The target is the UPF0125 protein FPL11_09095 from Gammaproteobacteria.

Target sequence: MAADHRHGPDDWIDVEVAYARPDRQWLIALRVQAGTTARAAVEQSGLLDDIPELDIDAAGVGIFAEPVSAETPLAPGDRVEVYRPLQIDPKAQRRHRARAQRQAQKR

Starting minibinder sequence: SLLEDFEIEDAEDLEEAFEIFPNAANTAVLDATEYKQLVEAGDEAGAEALLRRIVRRYGGNRALFRFMLKIWRFKGPGDEEILEEYLEELQQ

A model of the two together, with the target as the first chain:
């Protein structure tokens, strides 16, 4: 196996970097060198420039719903999903309970 | 369980889903968005491959599969009956 395959320009793969909020989704197609990690793909995509508050190490990443290390090398066709940081919000739980009561009353 | 009882009828419900079940909600929304784009592009093979991947990923977990379908129906890409058909194929 040639030592240069991992960093040769002739080994490009197509991947996507994605991020979702309830009201908006980013799906960014890009070409990266074979062996590019999930982290490197996210950085190359420009997603972090658009959303500078994202922290891959805090939020995590996945490939098709499977959480993976940010250092995972990508395969052709992979969709890297940057997760929204987990936020526990007591107001959200109270809104959910109040909403369930309103739905029960409408029925 | 909380996952099985969670309903999605409006945007506030989806926002709450992202807060309580972030990984499942993120992936379900991205899957629905990707499917819609593939269908709109006429990429039938890619669209089918995506549906089969979804079934393989979630089909062994009924609660998670139904949660995904609630988000799928809310986002509205269509064809959710095909996901159910593929699930039946996988379980035979």

Every structure here is computed, so each effect on binding is a prediction rather than a measurement.

The first mutant, T27N, changes a threonine in the binder's second helix that rests against target A65 and hydrogen-bonds to target E81. As a result, predicted affinity is lost, and the starting design remains the incumbent. No reliable pose emerges, but asparagine may fit this spot less well than the compact, branched threonine.

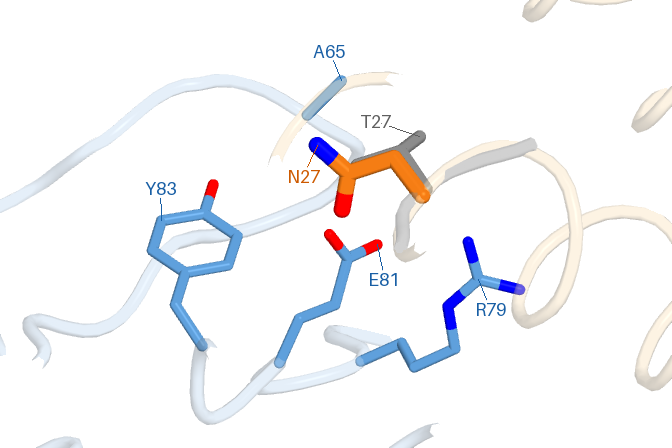
T27N near target A65, R79, E81 and Y83, with the old side chain gray, the new one orange and target residues blue. Only one of the repeated predictions is pictured each time, with dashes for its possible hydrogen bonds; the text counts only contacts that most of the models share.

E16K/E34L replaces two binder glutamates: E16 touches and hydrogen-bonds to target H96, while E34 lies near the like-charged target E16. What the pair does, basically, is reduce predicted binding. The pose is uncertain, and neither substitution can be blamed alone, though losing the H96 contact could outweigh any relief from repulsion.

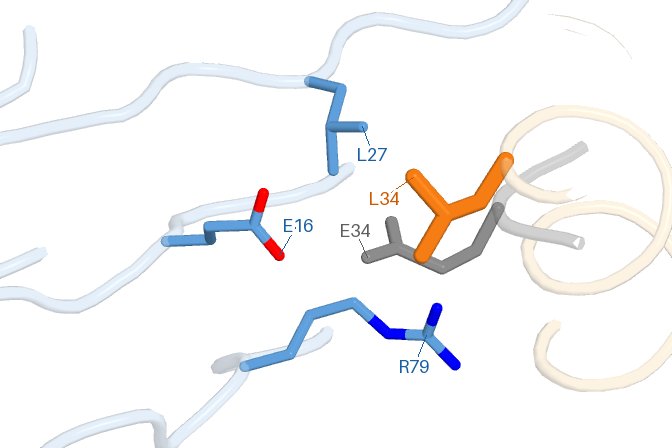
E34L near target E16, L27 and R79.

N23R/L30I alters two residues in the second helix. N23 leans on target Y83, while L30 contacts target A18, A20, L27 and E81 and makes a backbone hydrogen bond to R79. This mutant outperforms the incumbent in predicted binding and replaces it. R23 still meets Y83, and I30 packs against A18, A20, R79 and E81. A better fit on the target's strands is plausible, but the credit cannot be divided.

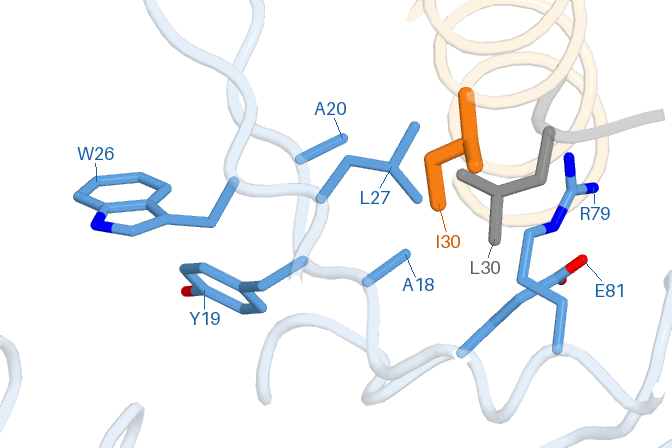
L30I among target A18, A20, L27, R79 and E81.

D31W replaces a second-helix aspartate that forms a salt bridge with target R79, close to the like-charged target E81. Predicted affinity is greatly diminished versus the incumbent. The complex cannot be modeled with confidence; tryptophan probably suffers from both its bulk and its lack of negative charge.

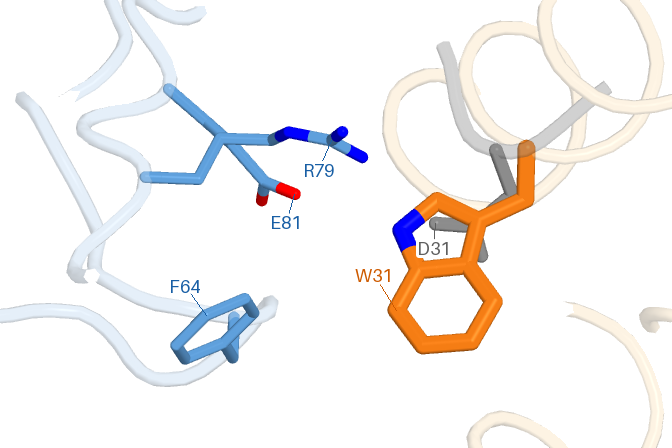
D31W near target F64, R79 and E81.

V29Q changes a second-helix valine resting on target Q25. Taken alone, this mutant may well bind less tightly than the incumbent, according to the prediction. Q29 hydrogen-bonds to Q25 and the backbone of target R21, but the pose shifts and binder I30 loses contact with target E81. New hydrogen bonds need not pay off, since polar groups must give up water to form them.

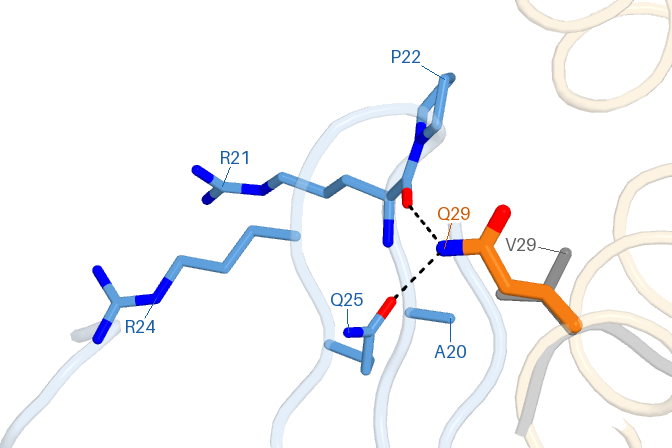
V29Q near target A20, R21, P22 and Q25.

D31Y returns to the aspartate paired with target R79. With this substitution, much predicted affinity is lost, and no dependable pose is found. Two aromatic residues now fare alike, suggesting that the site needs a small side chain, a negative charge or both.

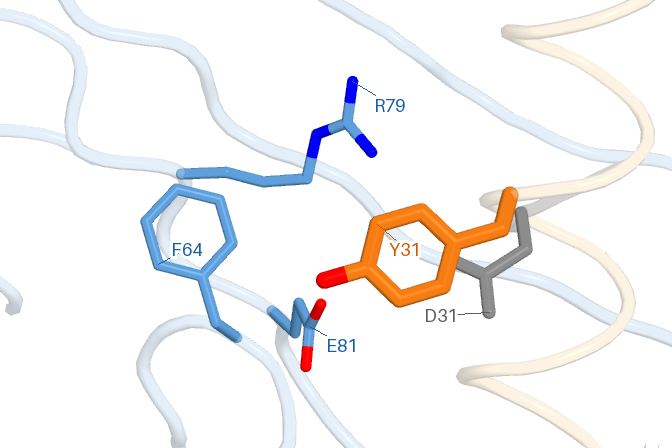
D31Y beside target F64, R79 and E81.

T33R replaces a second-helix threonine that touches target L27. Its effect is to reduce predicted binding sharply. The binder's placement is unresolved, but a long, charged side chain is probably a poor partner for that leucine.

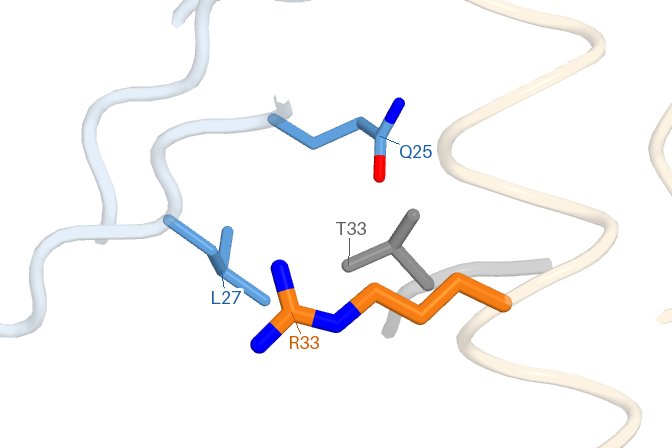
T33R near target Q25 and L27.

I8Q changes an isoleucine in the binder's opening loop that has no persistent target contact. The binder carrying it falls far short of the incumbent in predicted binding and has no trustworthy pose. Interface contacts do not explain this; the isoleucine may support the binder's own fold.

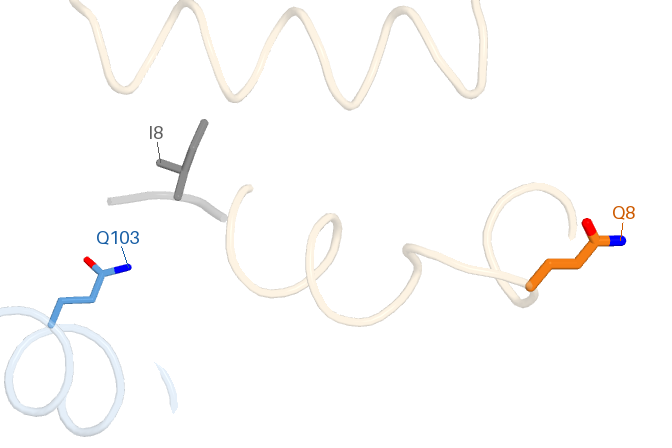
I8Q with target Q103.

T27H revisits the threonine that lies against target A65 and E81 and hydrogen-bonds to the latter. Computed affinity is severely diminished, again without a reliable pose. Both asparagine and histidine can form hydrogen bonds, so threonine's size and shape seem to matter, with the larger replacement costing more.

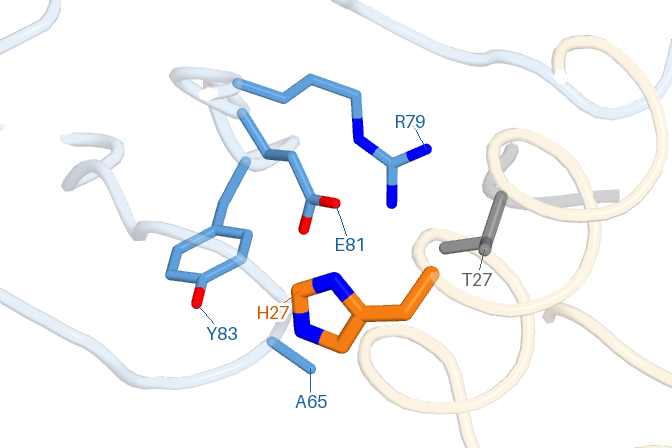
T27H among target A65, R79, E81 and Y83.

V29N/Q37L changes the valine on target Q25 and a second-helix glutamine that only grazes target L27. Together, the substitutions are predicted to leave the binder far less tightly bound than the incumbent. There is no clear pose to interpret. A polar residue at 29 again accompanies a loss, although Q37L may contribute.

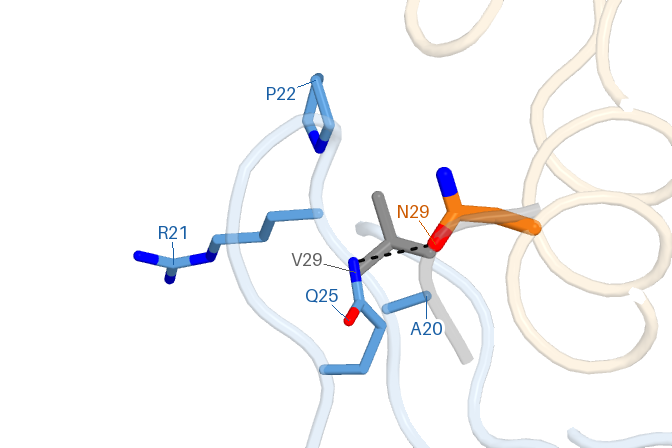
V29N near target A20, R21, P22 and Q25.

T33L puts leucine in place of the threonine touching target L27. Predicted affinity is essentially neither gained nor lost, so the incumbent stays. L33 keeps the L27 contact in a shifted pose. The position evidently tolerates some extra bulk, which suggests that arginine's charge or length is its problem.

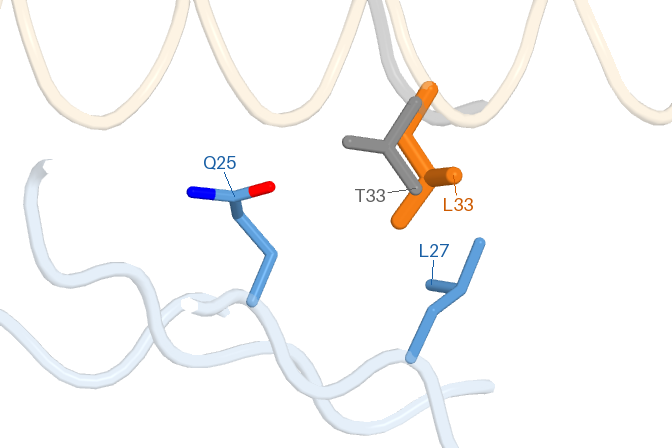
T33L beside target Q25 and L27.

N26S shortens a second-helix asparagine that rests on target Y83. What this does is boost predicted binding, and the mutant becomes the incumbent. S26 hydrogen-bonds to target E81, and binder I30 gains a contact with target Y19. The smaller side chain may let the helix settle more snugly against the strands.

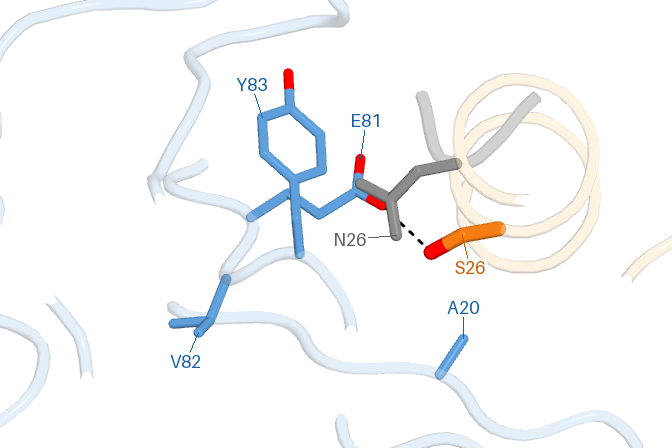
N26S near target A20, E81, V82 and Y83.

L2F changes a loop leucine near the binder's N-terminus that makes no lasting target contact. This mutant roughly matches the incumbent in predicted binding and is not kept. Phenylalanine finds no steady partner either, which probably accounts for the indifference.

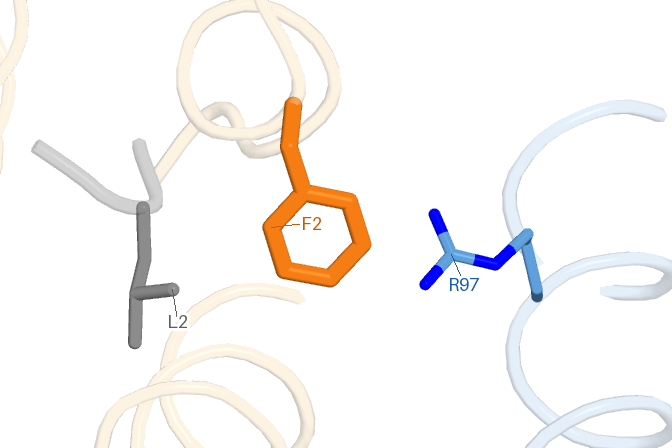
L2F with target R97.

M68R replaces a methionine in the binder's fourth helix, also without a steady target contact. Predicted affinity improves, making this the new incumbent. R68 has no regular target partner itself, but binder D5 and E9 gain salt bridges with target R107 and K106, respectively. Meanwhile, binder S26 and T27 lose their hydrogen bonds to target E81, and binder F18 loses contact with target R84. The effect appears indirect, and the contacts do not reveal its cause.

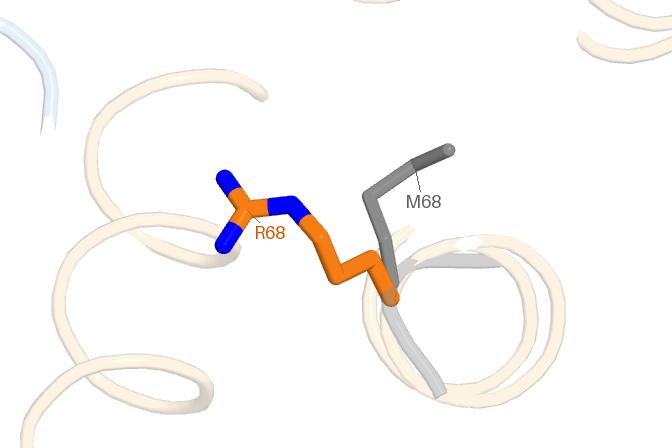
M68R, with no target residue close enough to be drawn.

E9W replaces the loop glutamate now paired with target K106. On its own, this substitution is expected to make binding far weaker than the incumbent's. No convincing pose results. Tryptophan cannot keep the salt bridge, and its large ring may also disturb the loop.

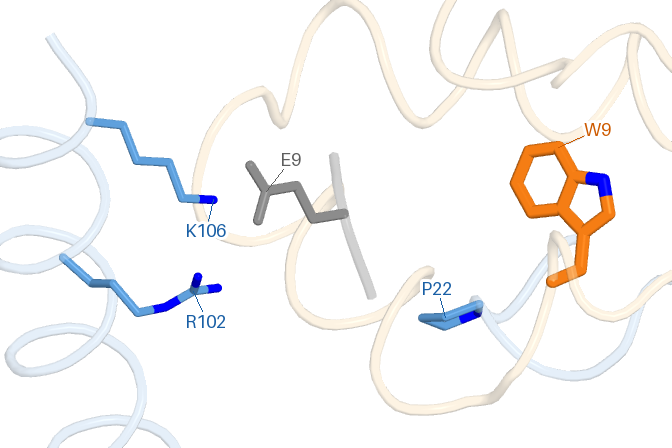
E9W with target P22, R102 and K106.

F18M changes a first-helix phenylalanine lying against target A20, R21 and P22. As a result, a great deal of predicted affinity is lost. M18 touches the same three residues, although the salt bridges from binder D5 and E9 disappear. A flexible chain probably covers this patch less well than a rigid, flat ring.

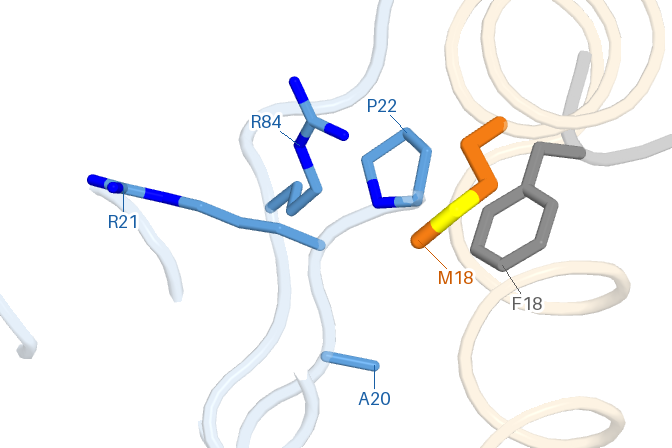
F18M near target A20, R21, P22 and R84.

E16K/R23F alters binder E16, which contacts target H96 and R99 and hydrogen-bonds to the former, and binder R23, which rests on target P67 and Y83. The pair greatly reduces predicted binding. In a shifted pose, F23 keeps those neighbors and adds target A65, but K16 has no steady partner. Binder R53 approaches the like-charged target R79, and the binder's D5 and E9 bridges vanish. Both mutants containing E16K lose ground, which casts suspicion on lysine facing a basic helix, though neither isolates it.

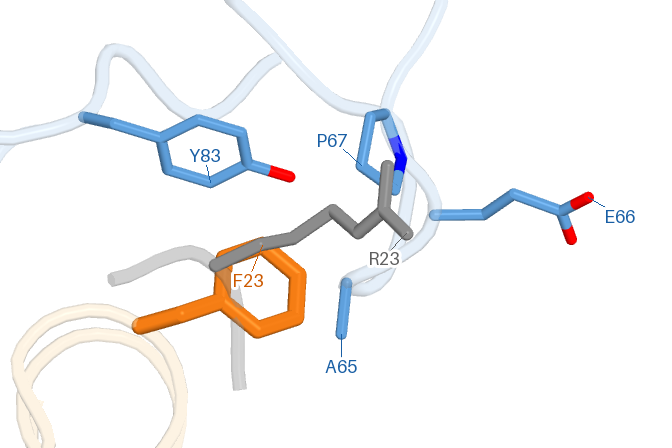
R23F near target A65, E66, P67 and Y83.

D13E lengthens a first-helix aspartate that forms salt bridges with target R99, R102 and K106. The binder carrying it about equals the incumbent in predicted binding and is not kept. E13 only brushes R99, and the binder's D5 and E9 bridges are lost too, while binder V29 gains a contact with target A20. The contacts do not readily explain the tie; perhaps these salt bridges contribute little in water.

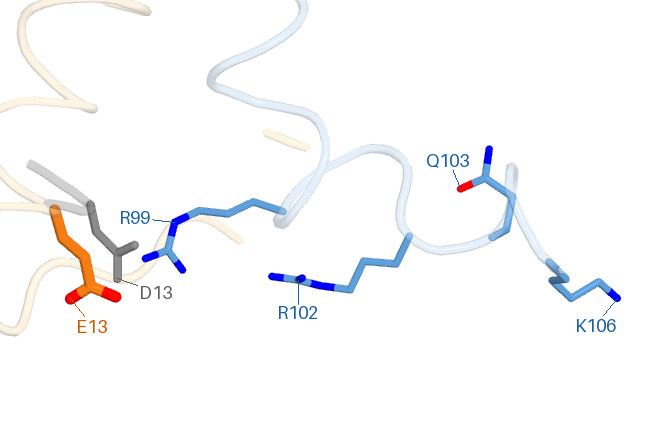
D13E near target R99, R102, Q103 and K106.

I20P replaces a first-helix isoleucine that leans on target H96. Predicted affinity is greatly diminished versus the incumbent. P20 loses that contact, binder L50 leaves target F64, and binder R57 loses its hydrogen bond to the backbone of target A65, although binder T27 regains its bond to target E81. Proline lacks a backbone amide hydrogen and may distort the helix, spreading the disturbance.

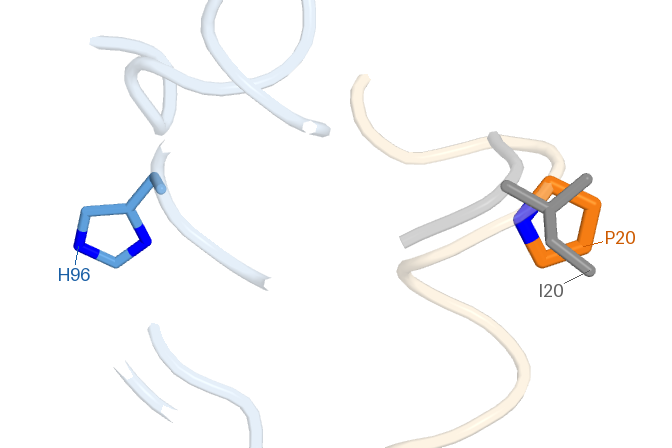
I20P beside target H96.

The best design overall carries N23R/N26S/L30I/M68R. It has a confidently modeled interface and is predicted to bind far better than the starting design.

Final sequence: SLLEDFEIEDAEDLEEAFEIFPRAASTAVIDATEYKQLVEAGDEAGAEALLRRIVRRYGGNRALFRFRLKIWRFKGPGDEEILEEYLEELQQ

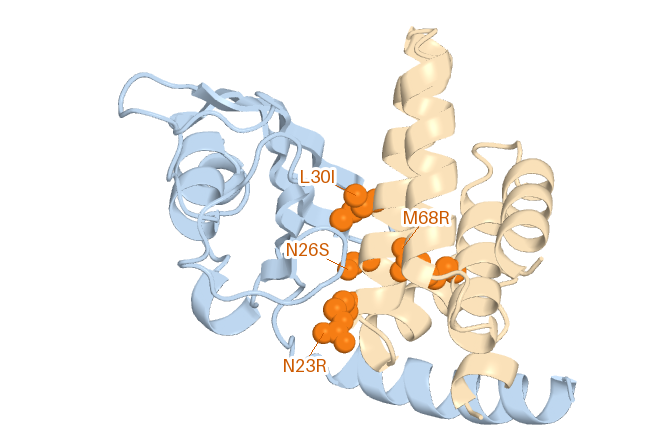
The final complex, with the target pale blue, the binder pale orange and side chains that differ from the start as orange spheres.

The predictions favor a binder whose second helix lays compact side chains on the target's strands: serine at 26, threonine at 27 against target A65 and E81, valine at 29 against target Q25, and aspartate at 31 paired with target R79. Isoleucine at 30, over target A18 to A20, and arginine at 23, on target P67 and Y83, are favored as a pair. Binder position 33 accepts threonine or leucine.

In the first helix, the predictions favor phenylalanine at 18 on target A20 to P22, isoleucine at 20 on target H96, and probably glutamate at 16 beside it. Acidic binder residues at 5, 9 and 13 face the target's basic helix, though their salt bridges can be lost without evident cost. Binder L50, R53, R57 and Y58 cover the target's F64 to E66 loop, with their preferences untested, and arginine at binder position 68 seems to help indirectly.

The predictions argue against larger residues at binder position 27, aromatics at 31, polar amides at 29, arginine at 33, methionine at 18, proline at 20 and tryptophan at 9. They also favor keeping isoleucine at 8, even though it makes no steady contact with the target.